User: The target is CcmA, an alphaproteobacterial integral membrane protein involved in cell shape determination.

Target sequence: MFKNSESNGADSVNVSVIDDQMRITGTVVSDGDVILAGQLDGQIICNKLTVEDGAILNGSIETGEVVISGTVTGDVVSINAQIEASGHFEGDLKCIGIEVEAGAHVVAKFKKAPAKILKAAAKLETEAD

Starting minibinder: SGRRRIEIELAPGLYIYIDIDRDRRRVRIEIESEEEPGPLLRIEEPLGSRSVEIEFEYEDENGEERVLVLSNYSEEGIDELERRLRQ

In silico complex, binder last:
């Protein structure tokens, strides 16, 4: 609940961390941001997902924004997707915009996301502070 | 050495821009739509890369579905892509 951060000004949204020793099978739902450093087999629904280098996600992602530095196989629905130099993605991307950095490995079909789905993803947005 | 730039209208209001920087050995590809505030697709790859394969679906001026395949980031691959897009 600390959108107006009283600490050191770093907290504008809640962030959950799935560290590199965690392996989750199932569905992760958060109103905030998630950093995945471990392994997830299943689905994640959150505001912004960061898949760290070395992390593995097999399944589906529904977010406002996703940043992929690790390995993702499956389906992504987001407003924006960014695949970093260490990122590896295979599957379908339903997005408004996709950025692919040099070094990434991508085998994907890019499909324009329906406006209805984008509005649902946007409701997971955080306040910009 | 030098720069090579290509601009092609894929459909009304939809453009692909390709920029090859031979000195830095980079290829940048952007697809932009007048209907969206930012690029739909931005790819930056080393010249000659084959690491990124994207099938981009769009509708042409007649409402027919088209698929643009981006998979070969060498100059030969870009030449072939340009030839296909220009007929």
């Amino acid at each position: 609940m600390f959108k107006n951060s009283e600490s050191n000004g770093a907290d504008s949204v809640n962030v959950s961390v799935i560290d590199d020793q965690m392996r989750i099978t199932g569905t992760v739902v958060s109103d905030g941001d998630v950093i995945l450093a471990g392994q997830l087999d299943g689905q994640i629904i959150c505001n912004k997902l960061t898949v760290e280098d070395g992390a593995i996600l097999n399944g589906s992602i529904e977010t406002g924004e996703v940043v992929i530095s690790g390995t993702v196989t499956g389906d992504v629905v987001s407003i924006n997707a960014q695949i970093e130099a260490s990122g590896h993605f295979e599957g379908d991307l339903k997005c408004i915009g996709i950025e692919v950095e040099a070094g990434a490995h991508v085998v994907a079909k890019f499909k324009k996301a329906p406006a209805k789905i984008l509005k649902a993803a946007a409701k997971l947005e955080t306040e910009a502070d | 050495s030098g720069r090579r730039r290509i601009e092609i209208e894929l459909a009304p209001g939809l453009y692909i821009y390709i920029d090859i920087d031979r000195d830095r050995r980079r290829v940048r590809i952007e697809i932009e739509s007048e209907e969206e505030p930012g690029p739909l697709l931005r790819i930056e790859e080393p010249l000659g890369s084959r690491s990124v394969e994207i099938e981009f679906e769009y509708e042409d001026e007649n409402g027919e579905e088209r698929v643009l395949v981006l998979s070969n980031y060498s100059e030969e691959g870009i030449d072939e892509l340009e030839r296909r897009l220009r007929q």

All structures and effects on binding here are computed predictions, not measurements.

The first step is E45Q, in binder strand 4, where E45 only grazes target residues V100 to A104. What is the expected outcome?

Expert: Probably improved binding, so it becomes the current lead. Q45 hydrogen bonds to the backbone of target E101. The amide likely helps because it can donate a hydrogen bond and brings no negative charge near that glutamate.

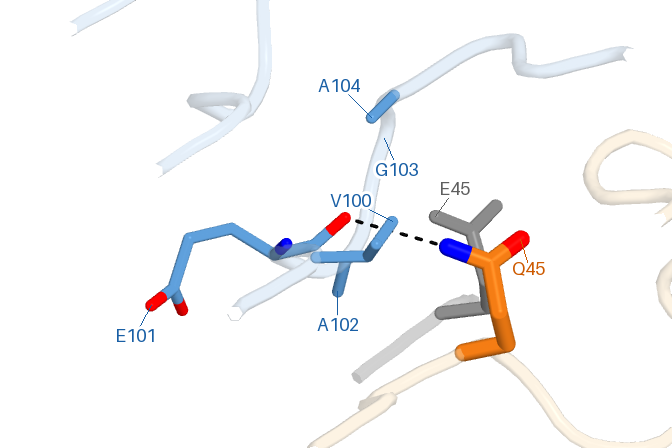
E45Q beside target V100 to A104, with the old side chain gray, the new one orange and the target's residues blue. The close-ups each come from a single predicted structure, whose polar contacts are dashed; the description keeps to bonds found in a majority of the models.

User: Binder E44 pairs backbones with target V100 and A102, near the like-charged E101. In strand 5, E55 pairs with target A108 and F110 and touches K109, while F56 rests on target F110. How do E44Y, E55V and F56L together affect the bound state?

Expert: It is predicted to be greatly destabilised, so the lead stays. The backbone bonds persist, Y44 touches target E99 and L56 still meets target F110. However, V55 loses target K109, and binder L41 loses target F110. Poorer packing there may be responsible, though no single substitution can be blamed.

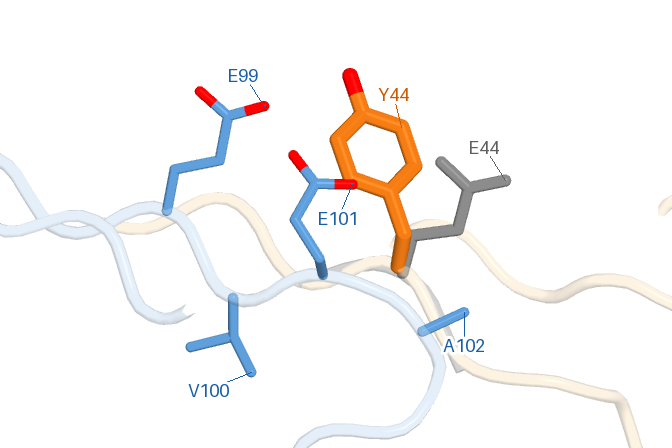
E44Y with target E99, V100, E101 and A102.

User: Binder E57, in strand 5, pairs backbones with target F110. How does the E57D variant bind compared with the current lead?

Expert: About equally in the prediction, and it is not kept. The shorter D57 only brushes target F110, suggesting that the lost backbone bond contributes little by itself.

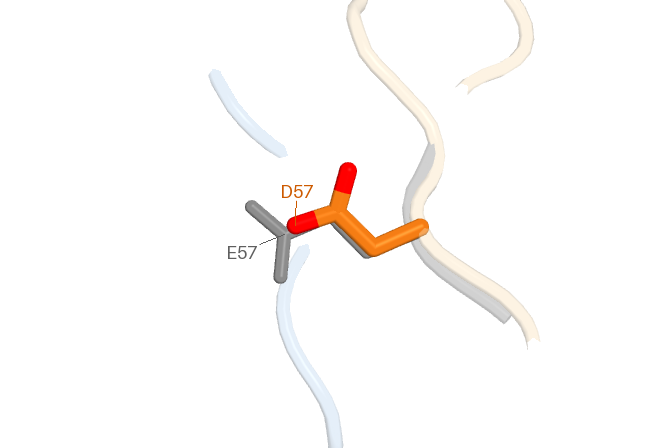
E57D, with the old binder laid onto the new pose and no target residue close enough to draw.

User: Binder loop residue S51 touches target H105 and pairs backbones with V106. With S51N, would the binder hold on more firmly?

Expert: No, the modelled hold is about the same, and the lead stays. N51 keeps both contacts, so either small polar side chain seems to fit. A salt bridge appears between binder E36 and target K112, without evident benefit.

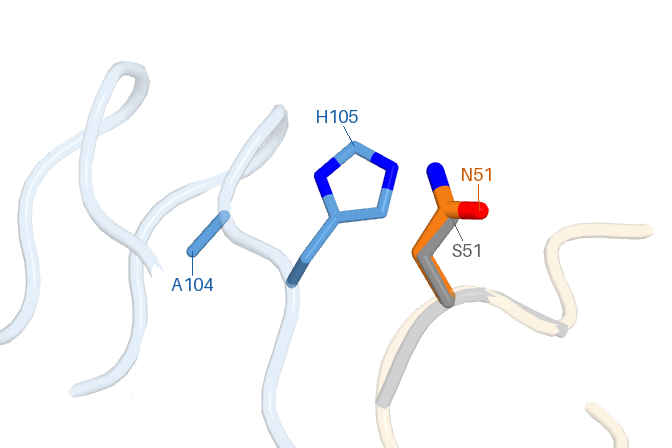
S51N beside target A104 and H105.

User: Binder Q45 bonds to target E101, E53 pairs backbones with target V106 and A108, and E59, in strand 5, has no lasting contact. Would Q45F, E53I and E59Y together be worth keeping?

Expert: No, predicted binding declines sharply. F45 meets target V100, I53 adds target V107, and Y59 stays unengaged. But the binder shifts, position 45 loses its hydrogen bond, and L40 lets go of target I98 and F110. The added hydrophobic contacts apparently cannot offset a loosened strand 4.

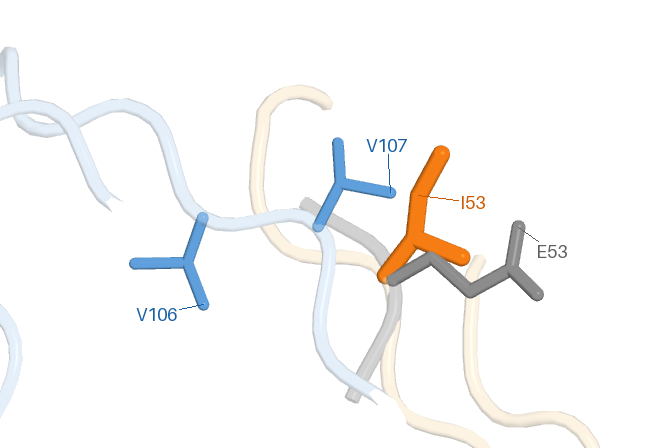
E53I with target V106 and V107.

User: Could E57Y, where binder E57 makes its backbone bond to target F110, weaken the interaction?

Expert: Unlikely; it is predicted to strengthen it and joins the current lead. Y57 keeps the bond and lies against target K109 and K111, while binder E36 gains contact with target I96. The ring probably suits the long hydrocarbon stems of the lysines.

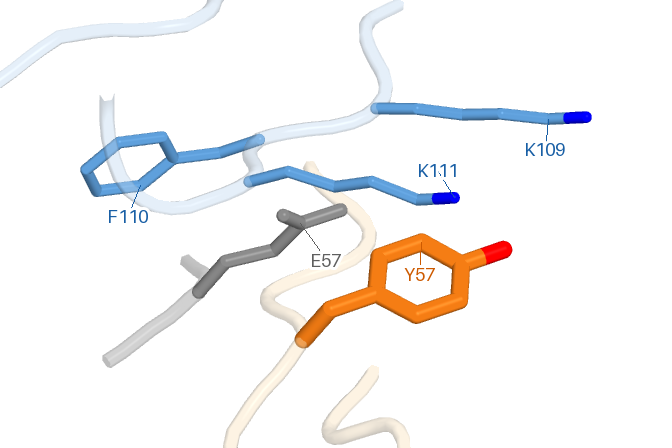
E57Y with target K109, F110 and K111.

User: Binder R22 sits in a loop with no lasting target contact. What is the expected outcome of R22E?

Expert: Probably unchanged binding, so the lead stays. E22 does not engage the target either, which likely explains why reversing the charge matters so little.

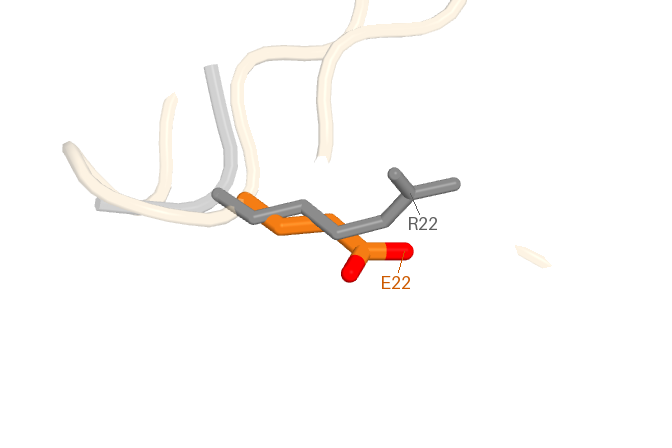
R22E, with no target residue close enough to draw.

User: Binder E53, in strand 5, pairs with target V106 and A108. How would you characterise the impact of E53Y on the bound state?

Expert: It is essentially unaltered in the model, and E53 stays. Y53 keeps the pairing and adds contact with target V107, so covering that valine seems to earn little.

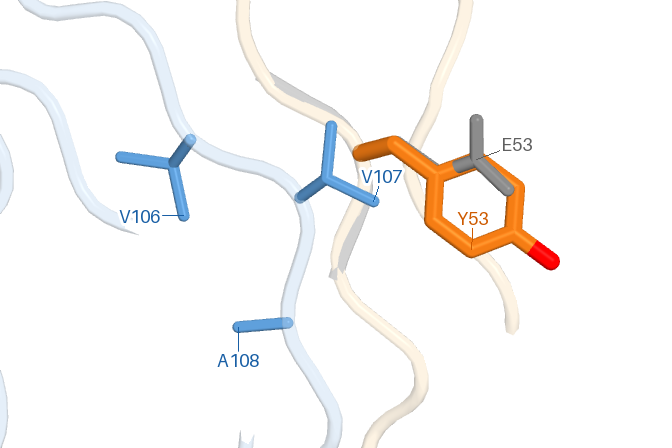
E53Y with target V106, V107 and A108.

User: In binder strand 4, L40 pairs with target I98 and touches F110, and P46 rests on target A102. S51 meets target H105 and V106. How does a variant with L40H, P46D and S51T compare with the current lead?

Expert: It is predicted to bind far more weakly and is dropped. The binder docks differently, with H40 against target K109 and neither D46 nor T51 in stable contact. Making both ends of this hydrophobic stretch of strand 4 polar may unseat it, but the effects cannot be separated.

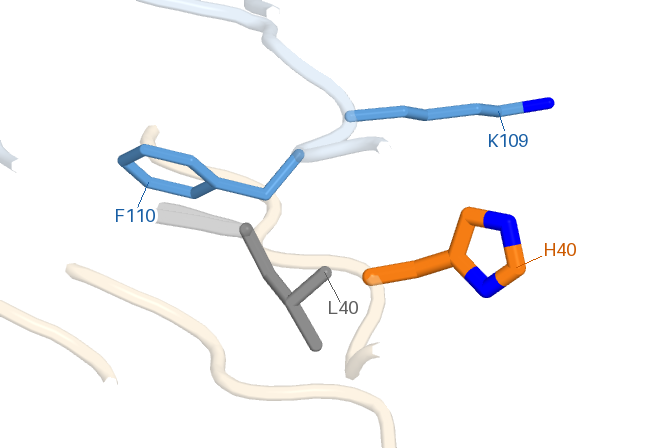
L40H with target K109 and F110, the old binder laid onto the new pose.

User: Binder L40 contacts target I98 and F110, E44 pairs with target V100 and A102, and Q45 bonds to target E101. Would L40I, E44Q and Q45M give a firmer hold?

Expert: No, a much weaker one is predicted, so the lead stays. I40 preserves its contacts, but Q44 loses the bond to target A102. M45 lies against target V100, E101 and A102 without glutamine's hydrogen bond. Those missing bonds are a plausible cause.

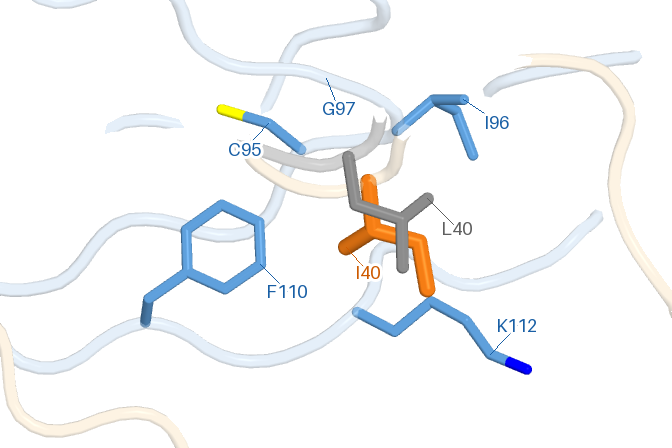
L40I with target C95, I96, G97, F110 and K112.

User: Would Q45L alone be worth keeping, at the binder position that bonds to the backbone of target E101?

Expert: No, computed binding falls steeply. L45 only skims target E101 and A102, and binder V52 loses contact with target V100. Leucine is close to glutamine in size, so the likely problem is that its side chain cannot hydrogen bond.

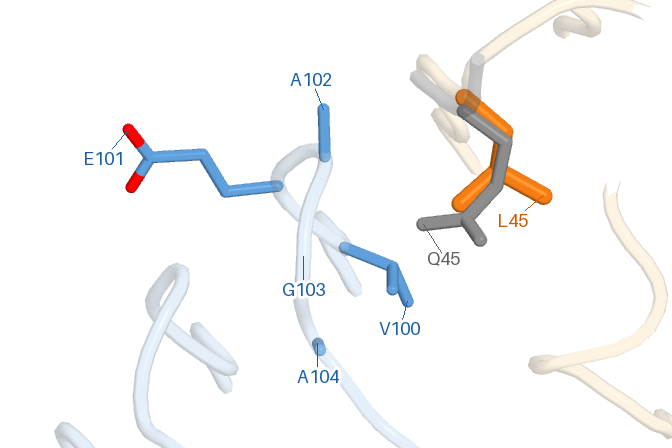
Q45L beside target V100 to A104.

User: Binder I43 rests on target V100, E55 contacts target A108 to F110, and E65, in strand 6, grazes target K111. Could I43R, E55R and E65Q weaken the interaction?

Expert: Yes, they are predicted to weaken it greatly and are dropped. The binder cannot be placed reliably, so there are no contacts to explain the result. Possibly R43 puts charge into a hydrophobic site, while R55 repels target K109.

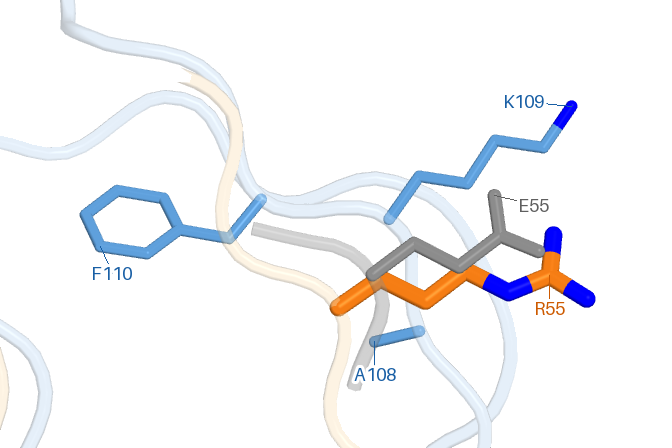
E55R with target A108, K109 and F110, the variant laid onto the earlier design's pose.

User: Binder L41 lies against target I98 and F110, while E44 and Q45 hydrogen bond along target V100 to A102. What is expected from L41W, E44W and Q45F?

Expert: Probably much diminished binding, so the lead stays. No dependable bound arrangement emerges, leaving the cause uncertain. Three bulky rings may crowd strand 4, and the amide at 45 is gone.

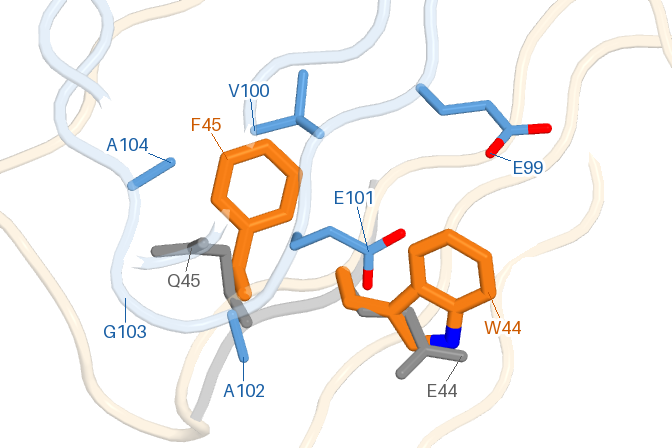
E44W and Q45F with target E99 to A104, the variant laid onto the earlier design's pose.

User: Binder L40 contacts target I98 and F110, E44 sits near target E101, and E53 pairs with target V106 and A108. How do L40F, E44V and E53K affect the bound state?

Expert: It is predicted to be stabilised, and all three enter the current lead. Each keeps its backbone bonds. F40 reaches target K112 as well as F110, V44 removes the like charge beside target E101, and K53 adds no contact. Broader packing and less repulsion could both help, but no substitution can be credited individually.

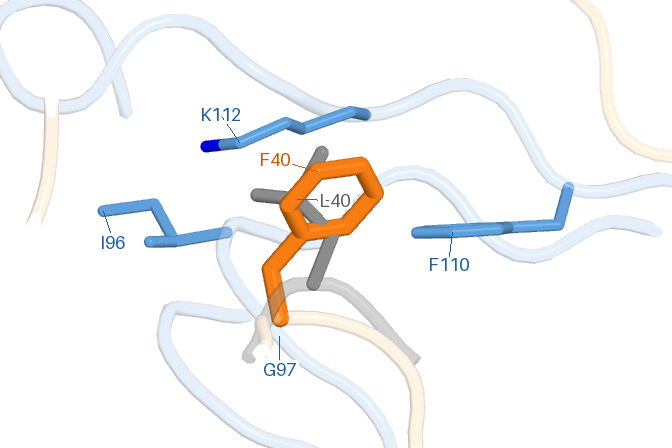
L40F with target I96, G97, F110 and K112.

User: Binder Q45 still bonds to the backbone of target E101. How does the Q45E variant bind compared with the current lead?

Expert: Far more weakly, by the prediction, so Q45 stays. E45 again only grazes target V100 to A104. Since the two side chains have nearly the same shape, the neutral, hydrogen-donating amide appears to be what matters.

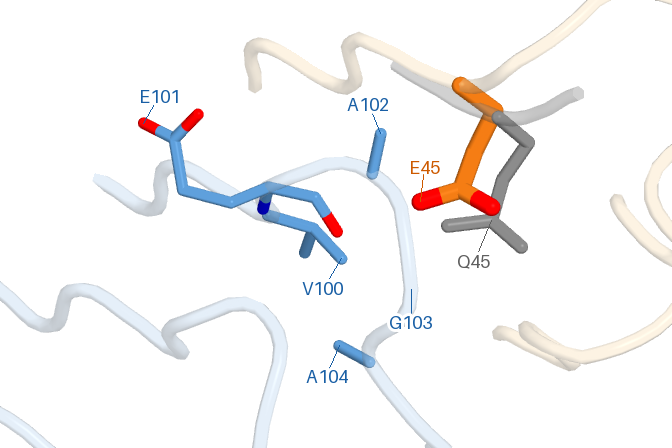
Q45E beside target V100 to A104.

User: Binder K53 pairs with target V106 and A108, E55 contacts target A108 to F110, and E65 brushes target K111. Would K53R, E55G and E65S hold the target more firmly?

Expert: No, much less firmly in the model, and the lead stays. R53 and G55 keep their backbone bonds, but G55 loses target K109 and S65 has no lasting contact. Glycine may also destabilise the strand, though its share is not isolated.

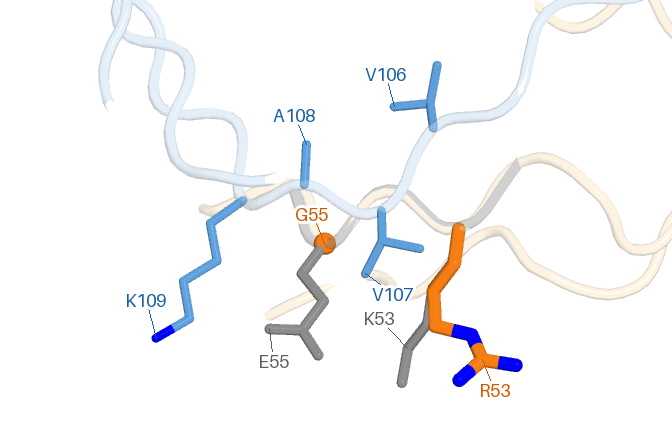
E55G and K53R with target V106, V107, A108 and K109.

User: Binder R42 pairs with target I98 and V100 and forms a salt bridge with E99. I43 touches target V100, and V44 pairs with target V100 and A102. Would R42W, I43Y and V44Y be worth keeping?

Expert: No, predicted binding drops sharply. W42 still touches target E99, and Y43 target V100, but the salt bridge and the backbone bonds to target V100 and A102 vanish. Binder Q45 also loses its hydrogen bond. The large rings probably pry the strands apart.

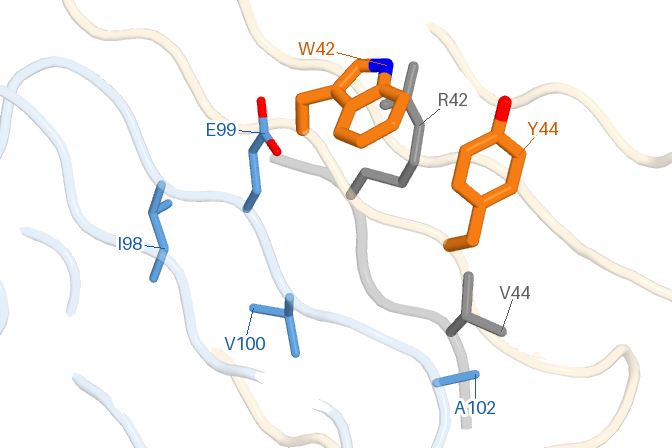
R42W and V44Y with target I98, E99, V100 and A102.

User: Which design is best overall?

Expert: The one carrying L40F, E44V, E45Q, E53K and E57Y. It is predicted to bind far better than the start, with a confidently modelled interface.

Final sequence: SGRRRIEIELAPGLYIYIDIDRDRRRVRIEIESEEEPGPFLRIVQPLGSRSVKIEFYYEDENGEERVLVLSNYSEEGIDELERRLRQ

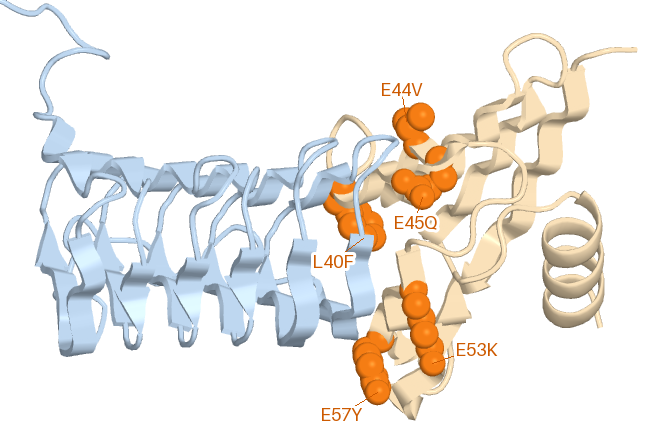
The whole final complex, with the target pale blue, the binder pale orange and the side chains that differ from the start as orange spheres.

User: What does this target want from a binder?

Expert: The predictions favour backbone pairing along two edges: binder strand 4 with target I98 to A102, and strand 5 with target V106 to F110. Hydrophobic binder residues at 40, 41, 43, 52, 54 and 56 cover target I98, V100, V106 and F110.

The clearest preferences are glutamine at binder position 45, bonding to the backbone of target E101, and tyrosine at 57, against target K109 and K111. On the weaker evidence of combined substitutions, the predictions also favour F40, a compact uncharged V44, R42 opposite target E99, and E55 beside target K109. Binder positions 22, 51 and 53 tolerate some change.

They argue against acidic or hydrophobic residues at 45 and, less certainly, against clustered aromatics at 41 to 45, polar replacements for the hydrophobic contacts of strand 4, and glycine at 55.